The target was a BMC domain-containing protein from Acetomicrobium: MALQWELIIAPSVSCKRIIKNRIRRGISSKEDQELLDSVKWGAVLILQGMVAQTIAAVDIATDIASVEAFEVMGNCPQHMPAVAIVGAVAEVERALEALKGGGKLQ

The starting binder was a 118-residue nanobody (VHH): ELQLVESGGGLVQAGGSLTVSCAASGFTISDNTMHWSRQAPGKERELVATILAGGYTGYADTVKGRFTISRDNAKNTLYLQMNSLKPEDTAMYYCAREEPGRNGNDYWGQGTQVTVSG

The site on the target comprised helical residues V89, A90, E91, E93, R94, L96 and K100, strand residues W5, L7, I9 and E68, and loop residues A10, S12, K40, S66 and A88. Numbering runs sequentially along each chain rather than following an antibody scheme. All structures and changes in binding were computed, not measured.

## Position 33 in CDR1

The predicted consequence of T33→V for complex formation was a large gain. The starting nanobody had no reliable placement on the target, whereas the variant docked with V33 against target V89 and A90. Valine is nearly the shape of threonine, with a methyl in place of the hydroxyl, so it probably spared the binder from burying a polar group on a hydrophobic patch. This became the working design.

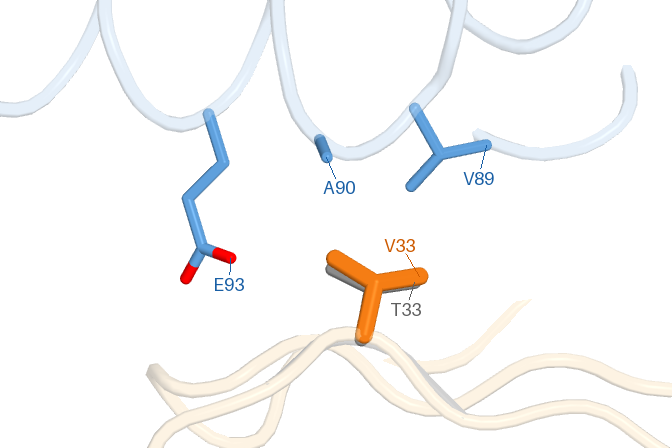
T33→V beside target V89, A90 and E93, with the old binder laid onto the new pose, the old side chain gray, the new one orange and the target residues blue. Here and below, any dashes link polar atoms that lie close in one sampled model; the description keeps to bonds found in a majority of the models.

## Positions 54 and 56 in CDR2

Together, G54→N and Y56→G were expected to weaken the complex greatly. The G54 backbone had hydrogen-bonded to target E93, while Y56 had lain against target W5, L7 and L96 and hydrogen-bonded to target K100. The variant had no convincing pose. Removing the ring was a plausible cause, but its effect could not be separated from that of the asparagine.

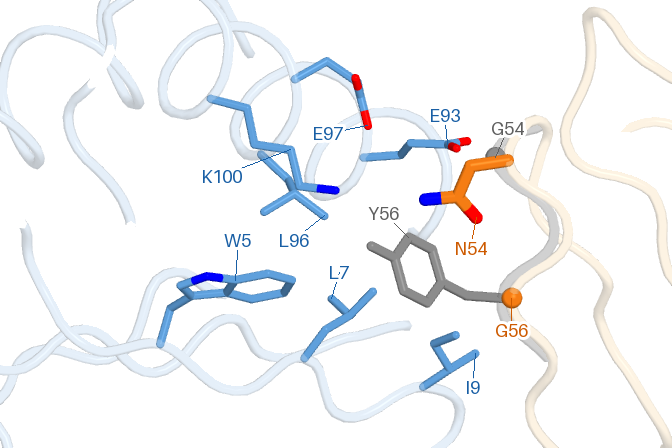
G54→N and Y56→G laid onto the earlier pose, near target W5, L7, E93, L96 and K100.

## Positions 52 and 56 in CDR2

The variant with L52→V and Y56→F should, by prediction, have bound less tightly than the working design. L52 had touched target I9, V89 and E93, and the shorter valine no longer reached V89. F56 kept target W5 and L7 but lost L96 and, lacking a hydroxyl, the hydrogen bond to target K100. Both conservative mutations thus trimmed the interface, and neither was kept.

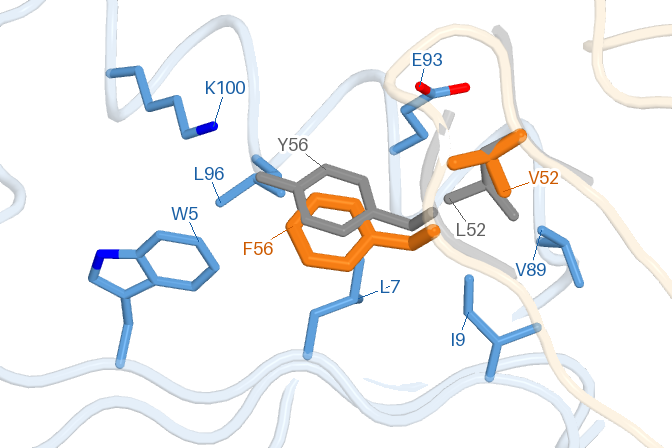
L52→V and Y56→F among target W5, L7, I9, V89, E93, L96 and K100.

## Position 101 in CDR3

With G101→Y in place, the modelled binder held the target far more loosely. The glycine backbone had hydrogen-bonded to target E91, and the tyrosine variant could not be placed with confidence. The loop may have needed glycine's small size or backbone freedom to approach the helix.

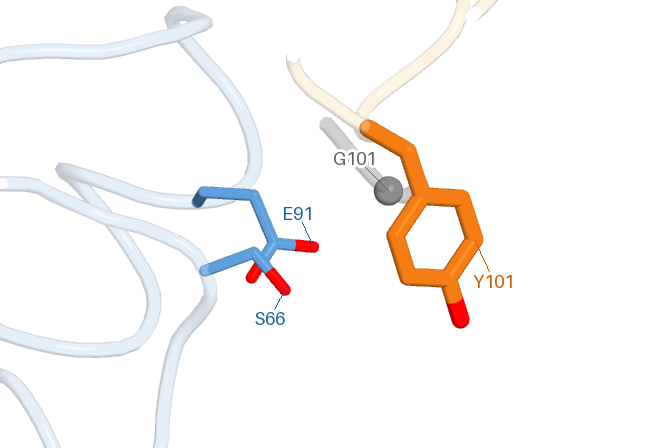
G101→Y beside target S66 and E91.

## Position 54 in CDR2

For G54→Y, the computed effect on complex formation was a large loss. No dependable pose remained to support the backbone hydrogen bond to target E93. Since Y56 was untouched this time, position 54 was sensitive in its own right, perhaps because so close an approach left no room for a side chain.

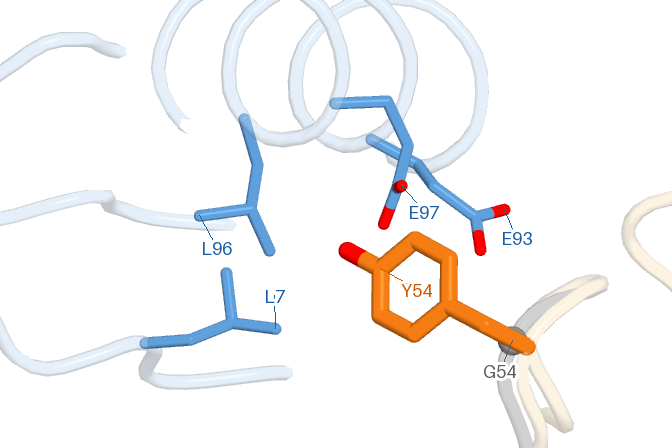
G54→Y laid onto the earlier pose, near target L7, E93, L96 and E97.

## Positions 33 and 58

The pair V33→I and G58→I was expected to destabilize the complex severely. V33 had rested on target V89 and A90, G58 had only grazed target I9 and A10, and the variant lost its defined docking. Either isoleucine could have crowded the interface.

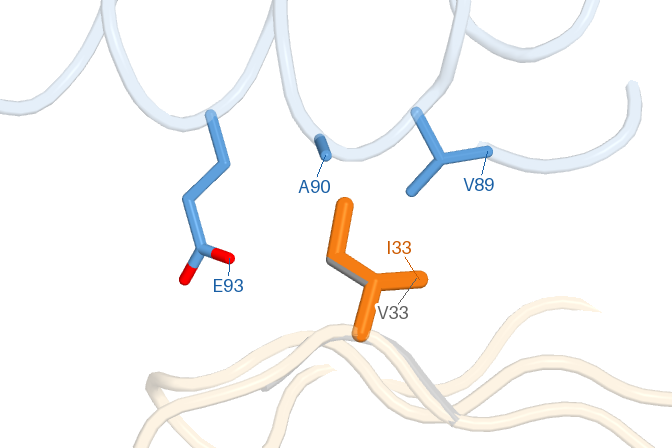
V33→I laid onto the earlier pose, beside target V89, A90 and E93.

## Position 98 in CDR3

The E98→D variant was predicted to bind much less tightly than the working design. E98 had both packed against target V89 and A90 and hydrogen-bonded to their backbone, while aspartate gave no reliable pose. The charge was the same and the side chain one methylene shorter, which suggested that reach mattered here.

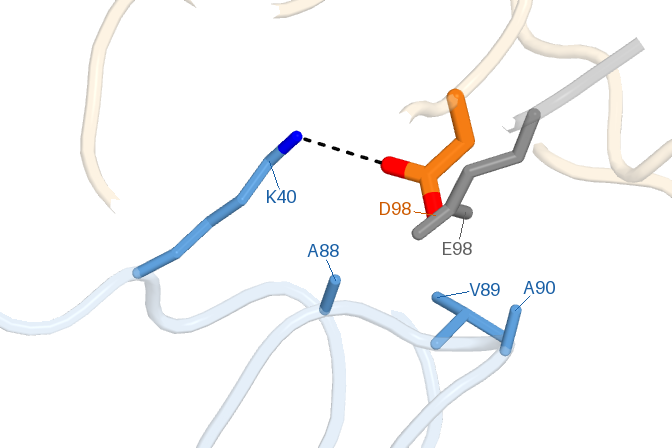
E98→D near target K40, A88, V89 and A90.

## Positions 52 and 100

Once L52→V and P100→K were introduced, predicted binding was looser. V52 again fell short of target V89, and binder Y56 lost target L96, hinting that shortening residue 52 also disturbed its neighbour. P100 had only brushed target E91 and R94. The lysine put a positive charge near that arginine, which may have added repulsion.

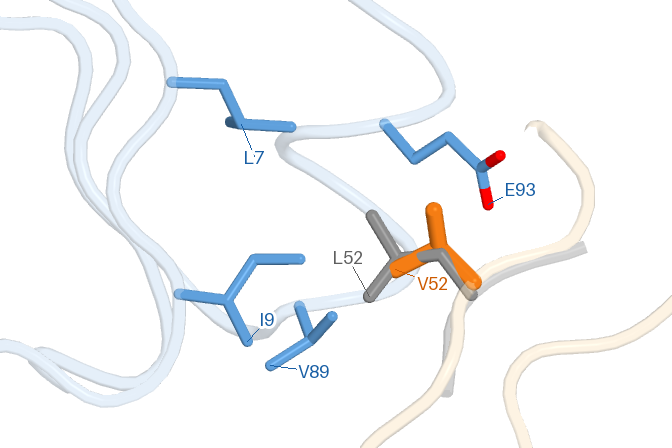
L52→V beside target L7, I9, V89 and E93.

## Position 52 in CDR2

The computed result of L52→H was a large loss in complex formation. Leucine had bridged target I9, V89 and E93, but the histidine variant found no convincing placement. A flat, polar imidazole was probably a poor match for this largely aliphatic surface. The working design still carried T33→V alone.

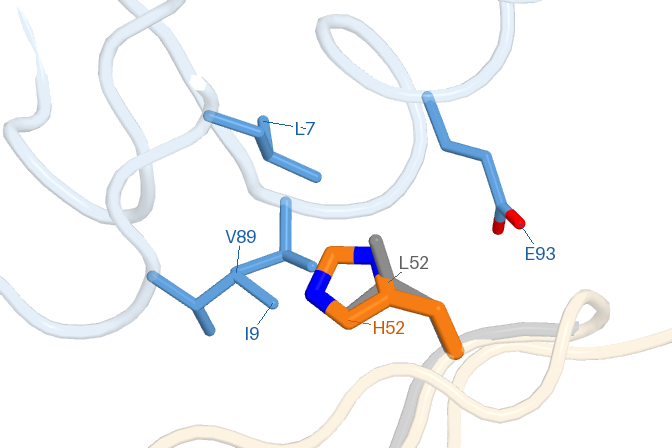
L52→H laid onto the earlier pose, near target L7, I9, V89 and E93.

## Position 100 in CDR3

P100→L was expected to strengthen the complex. Where proline had made glancing contact with target E91 and R94, leucine settled against target A90 and E91, and binder N103 gained a backbone hydrogen bond to target K40. Leucine offered nonpolar surface without lysine's charge, and removing the proline may also have let the loop adjust. The mutation joined the working design.

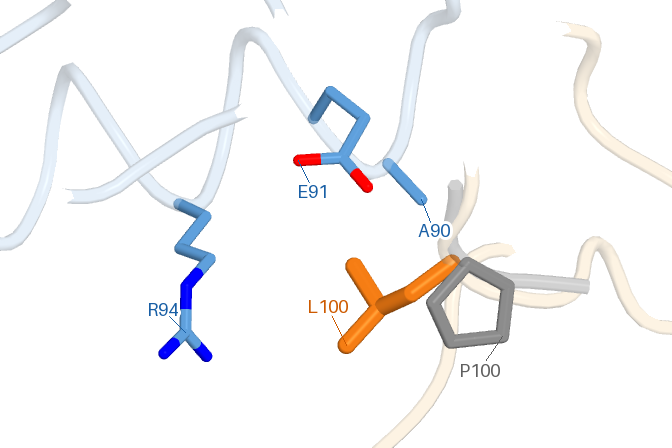
P100→L beside target A90, E91 and R94.

## Position 103 in CDR3

By prediction, the N103→T variant should have bound less tightly than the new working design. The backbone hydrogen bond to target K40 disappeared, and threonine made no lasting contact, possibly because its β-branch altered the loop's conformation. CDR2 contacts shifted too: binder T50 lost target I9, and binder Y56 exchanged target W5 for I9. The asparagine stayed.

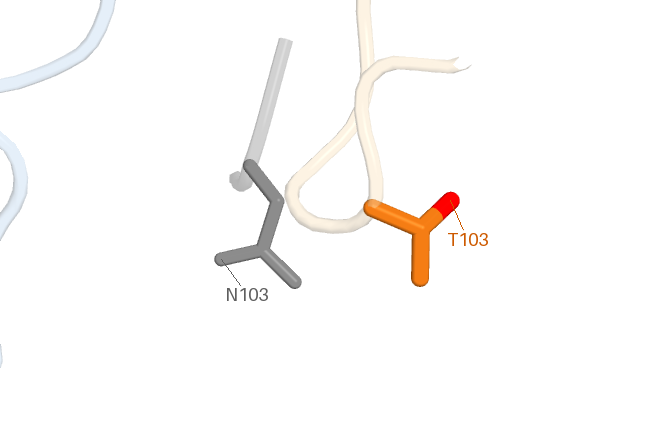
N103→T, with no target residue close enough to be drawn.

## Positions 105 and 106 in CDR3

With N105→A and D106→L in place, the modelled binder held the target more tightly. Neither position made steady contact before or after, while binder D61 lost target S12 and binder L100 lost target E91, so the contacts did not explain the gain. An effect on the conformation of CDR3 was one possibility. Both mutations were carried forward.

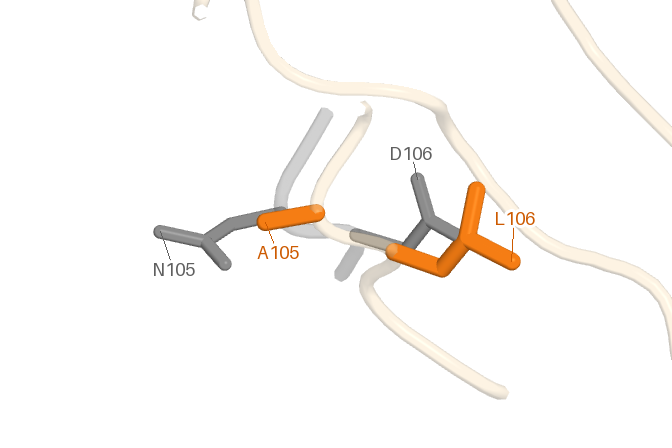
N105→A and D106→L, with no target residue near enough to be shown.

## Position 102 in CDR3

For R102→P, the predicted consequence for complex formation was essentially no difference. The arginine's salt bridge to target E68 gave way to proline packing against target S66, and binder N103 lost its hydrogen bond to target K40. The new packing or a stiffer loop may have offset those losses. The working design kept arginine.

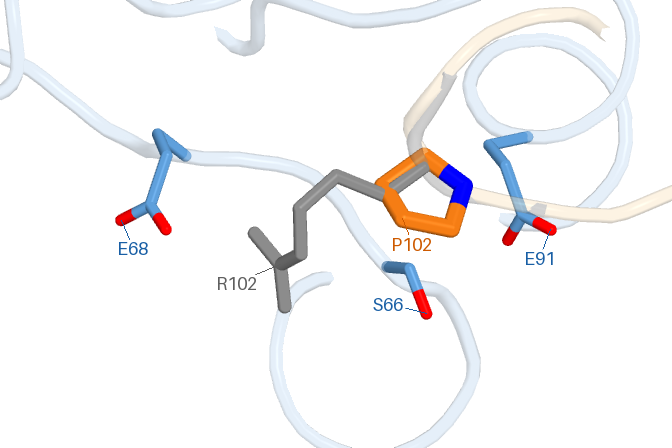
R102→P near target S66, E68 and E91.

## Positions 57 and 102

Combining T57→I with R102→P was expected to leave the complex about as stable as before. Proline made the same trade of target E68 for S66, again with loss of the bond to target K40. Residue 57 only skimmed target I9 as either threonine or isoleucine, so the added hydrophobicity apparently had little to act on. Neither mutation was kept.

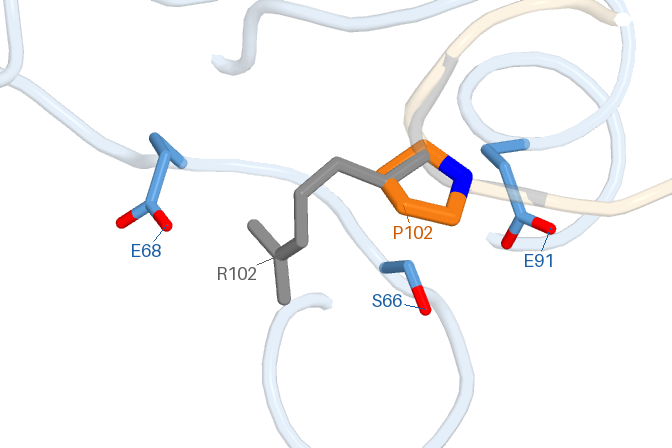
R102→P in the double variant, beside target S66, E68 and E91.

## Positions 52 and 104

The variant with L52→G and G104→Y was predicted to bind far less tightly than the working design. G52 lost target V89 and scarcely reached target I9 and E93, whereas Y104 packed against target K40 and A88, which glycine had only grazed. Binder T50, Y56 and D61 picked up target V89, I9 and S12, respectively, but Y56 lost target L96 and K100, and the salt bridge from binder R102 to target E68 broke. The new contacts seemingly could not repay these losses, although neither mutation was tested alone.

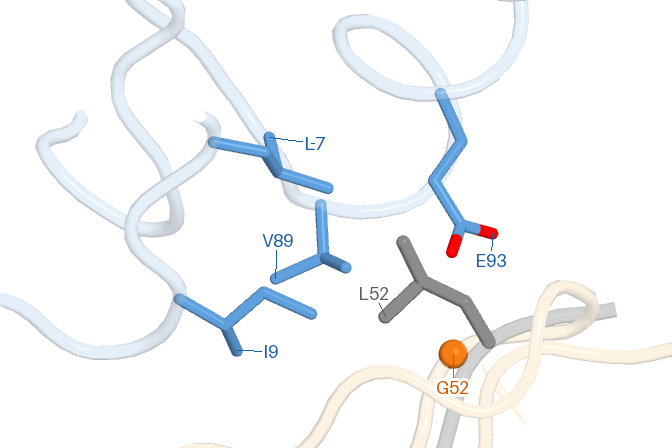
L52→G beside target L7, I9, V89 and E93.

## Position 33 revisited

Once V33→L was introduced, computed binding was far looser. Leucine still lay against target V89 and A90, and binder N103 lost its hydrogen bond to target K40. That bond had also gone in the R102→P variants at no net cost, so the contacts did not readily explain so large a drop. The patch probably selected for valine's size and shape as well as its hydrophobicity.

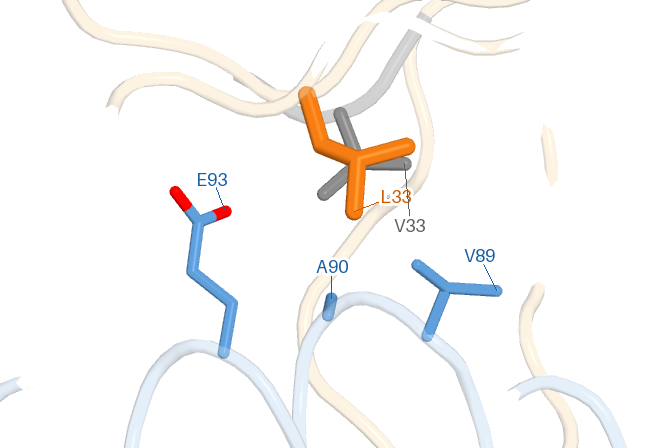
V33→L beside target V89, A90 and E93.

## The resulting design and the target's preferences

The best design carried T33→V, P100→L, N105→A and D106→L. It had a confidently modelled interface and was predicted to bind far better than the starting nanobody.

Its sequence was: ELQLVESGGGLVQAGGSLTVSCAASGFTISDNVMHWSRQAPGKERELVATILAGGYTGYADTVKGRFTISRDNAKNTLYLQMNSLKPEDTAMYYCAREELGRNGALYWGQGTQVTVSG

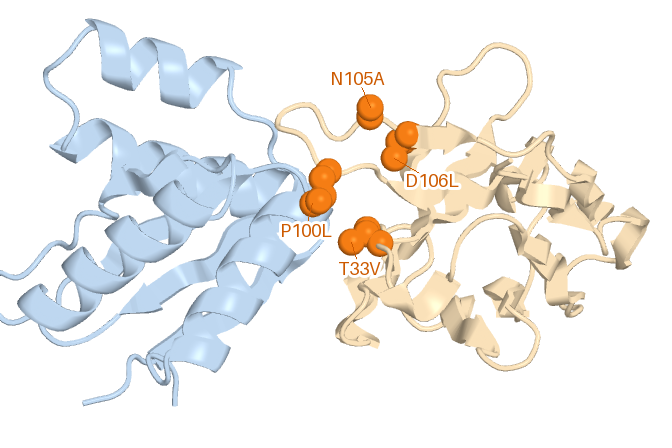
The whole final complex, with the target pale blue, the binder pale orange and the side chains that differ from the start as orange spheres.

The predictions favored closely fitted aliphatic side chains around target V89 and A90: valine at binder position 33, leucine at 52 reaching across to target I9, and leucine at 100. They favored a glutamate at 98, long enough to bond to the target backbone, and a tyrosine at 56 that covered target W5, L7 and L96 while bonding to K100. Glycine was preferred at binder positions 54 and 101, where the backbone met target E93 and E91, and asparagine was preferred to threonine at 103. Alanine and leucine at 105 and 106 helped as a pair without steady contact, while 57 and 102 tolerated the substitutions tried.

The changes to avoid, by the same predictions, were a polar or larger residue at 33, histidine at 52, a shorter acid at 98, and bulky rings in place of G54 or G101. Shortening residue 52, removing the ring or hydroxyl at 56, and placing a positive charge near target R94 also looked unfavorable, though each was seen only alongside another mutation.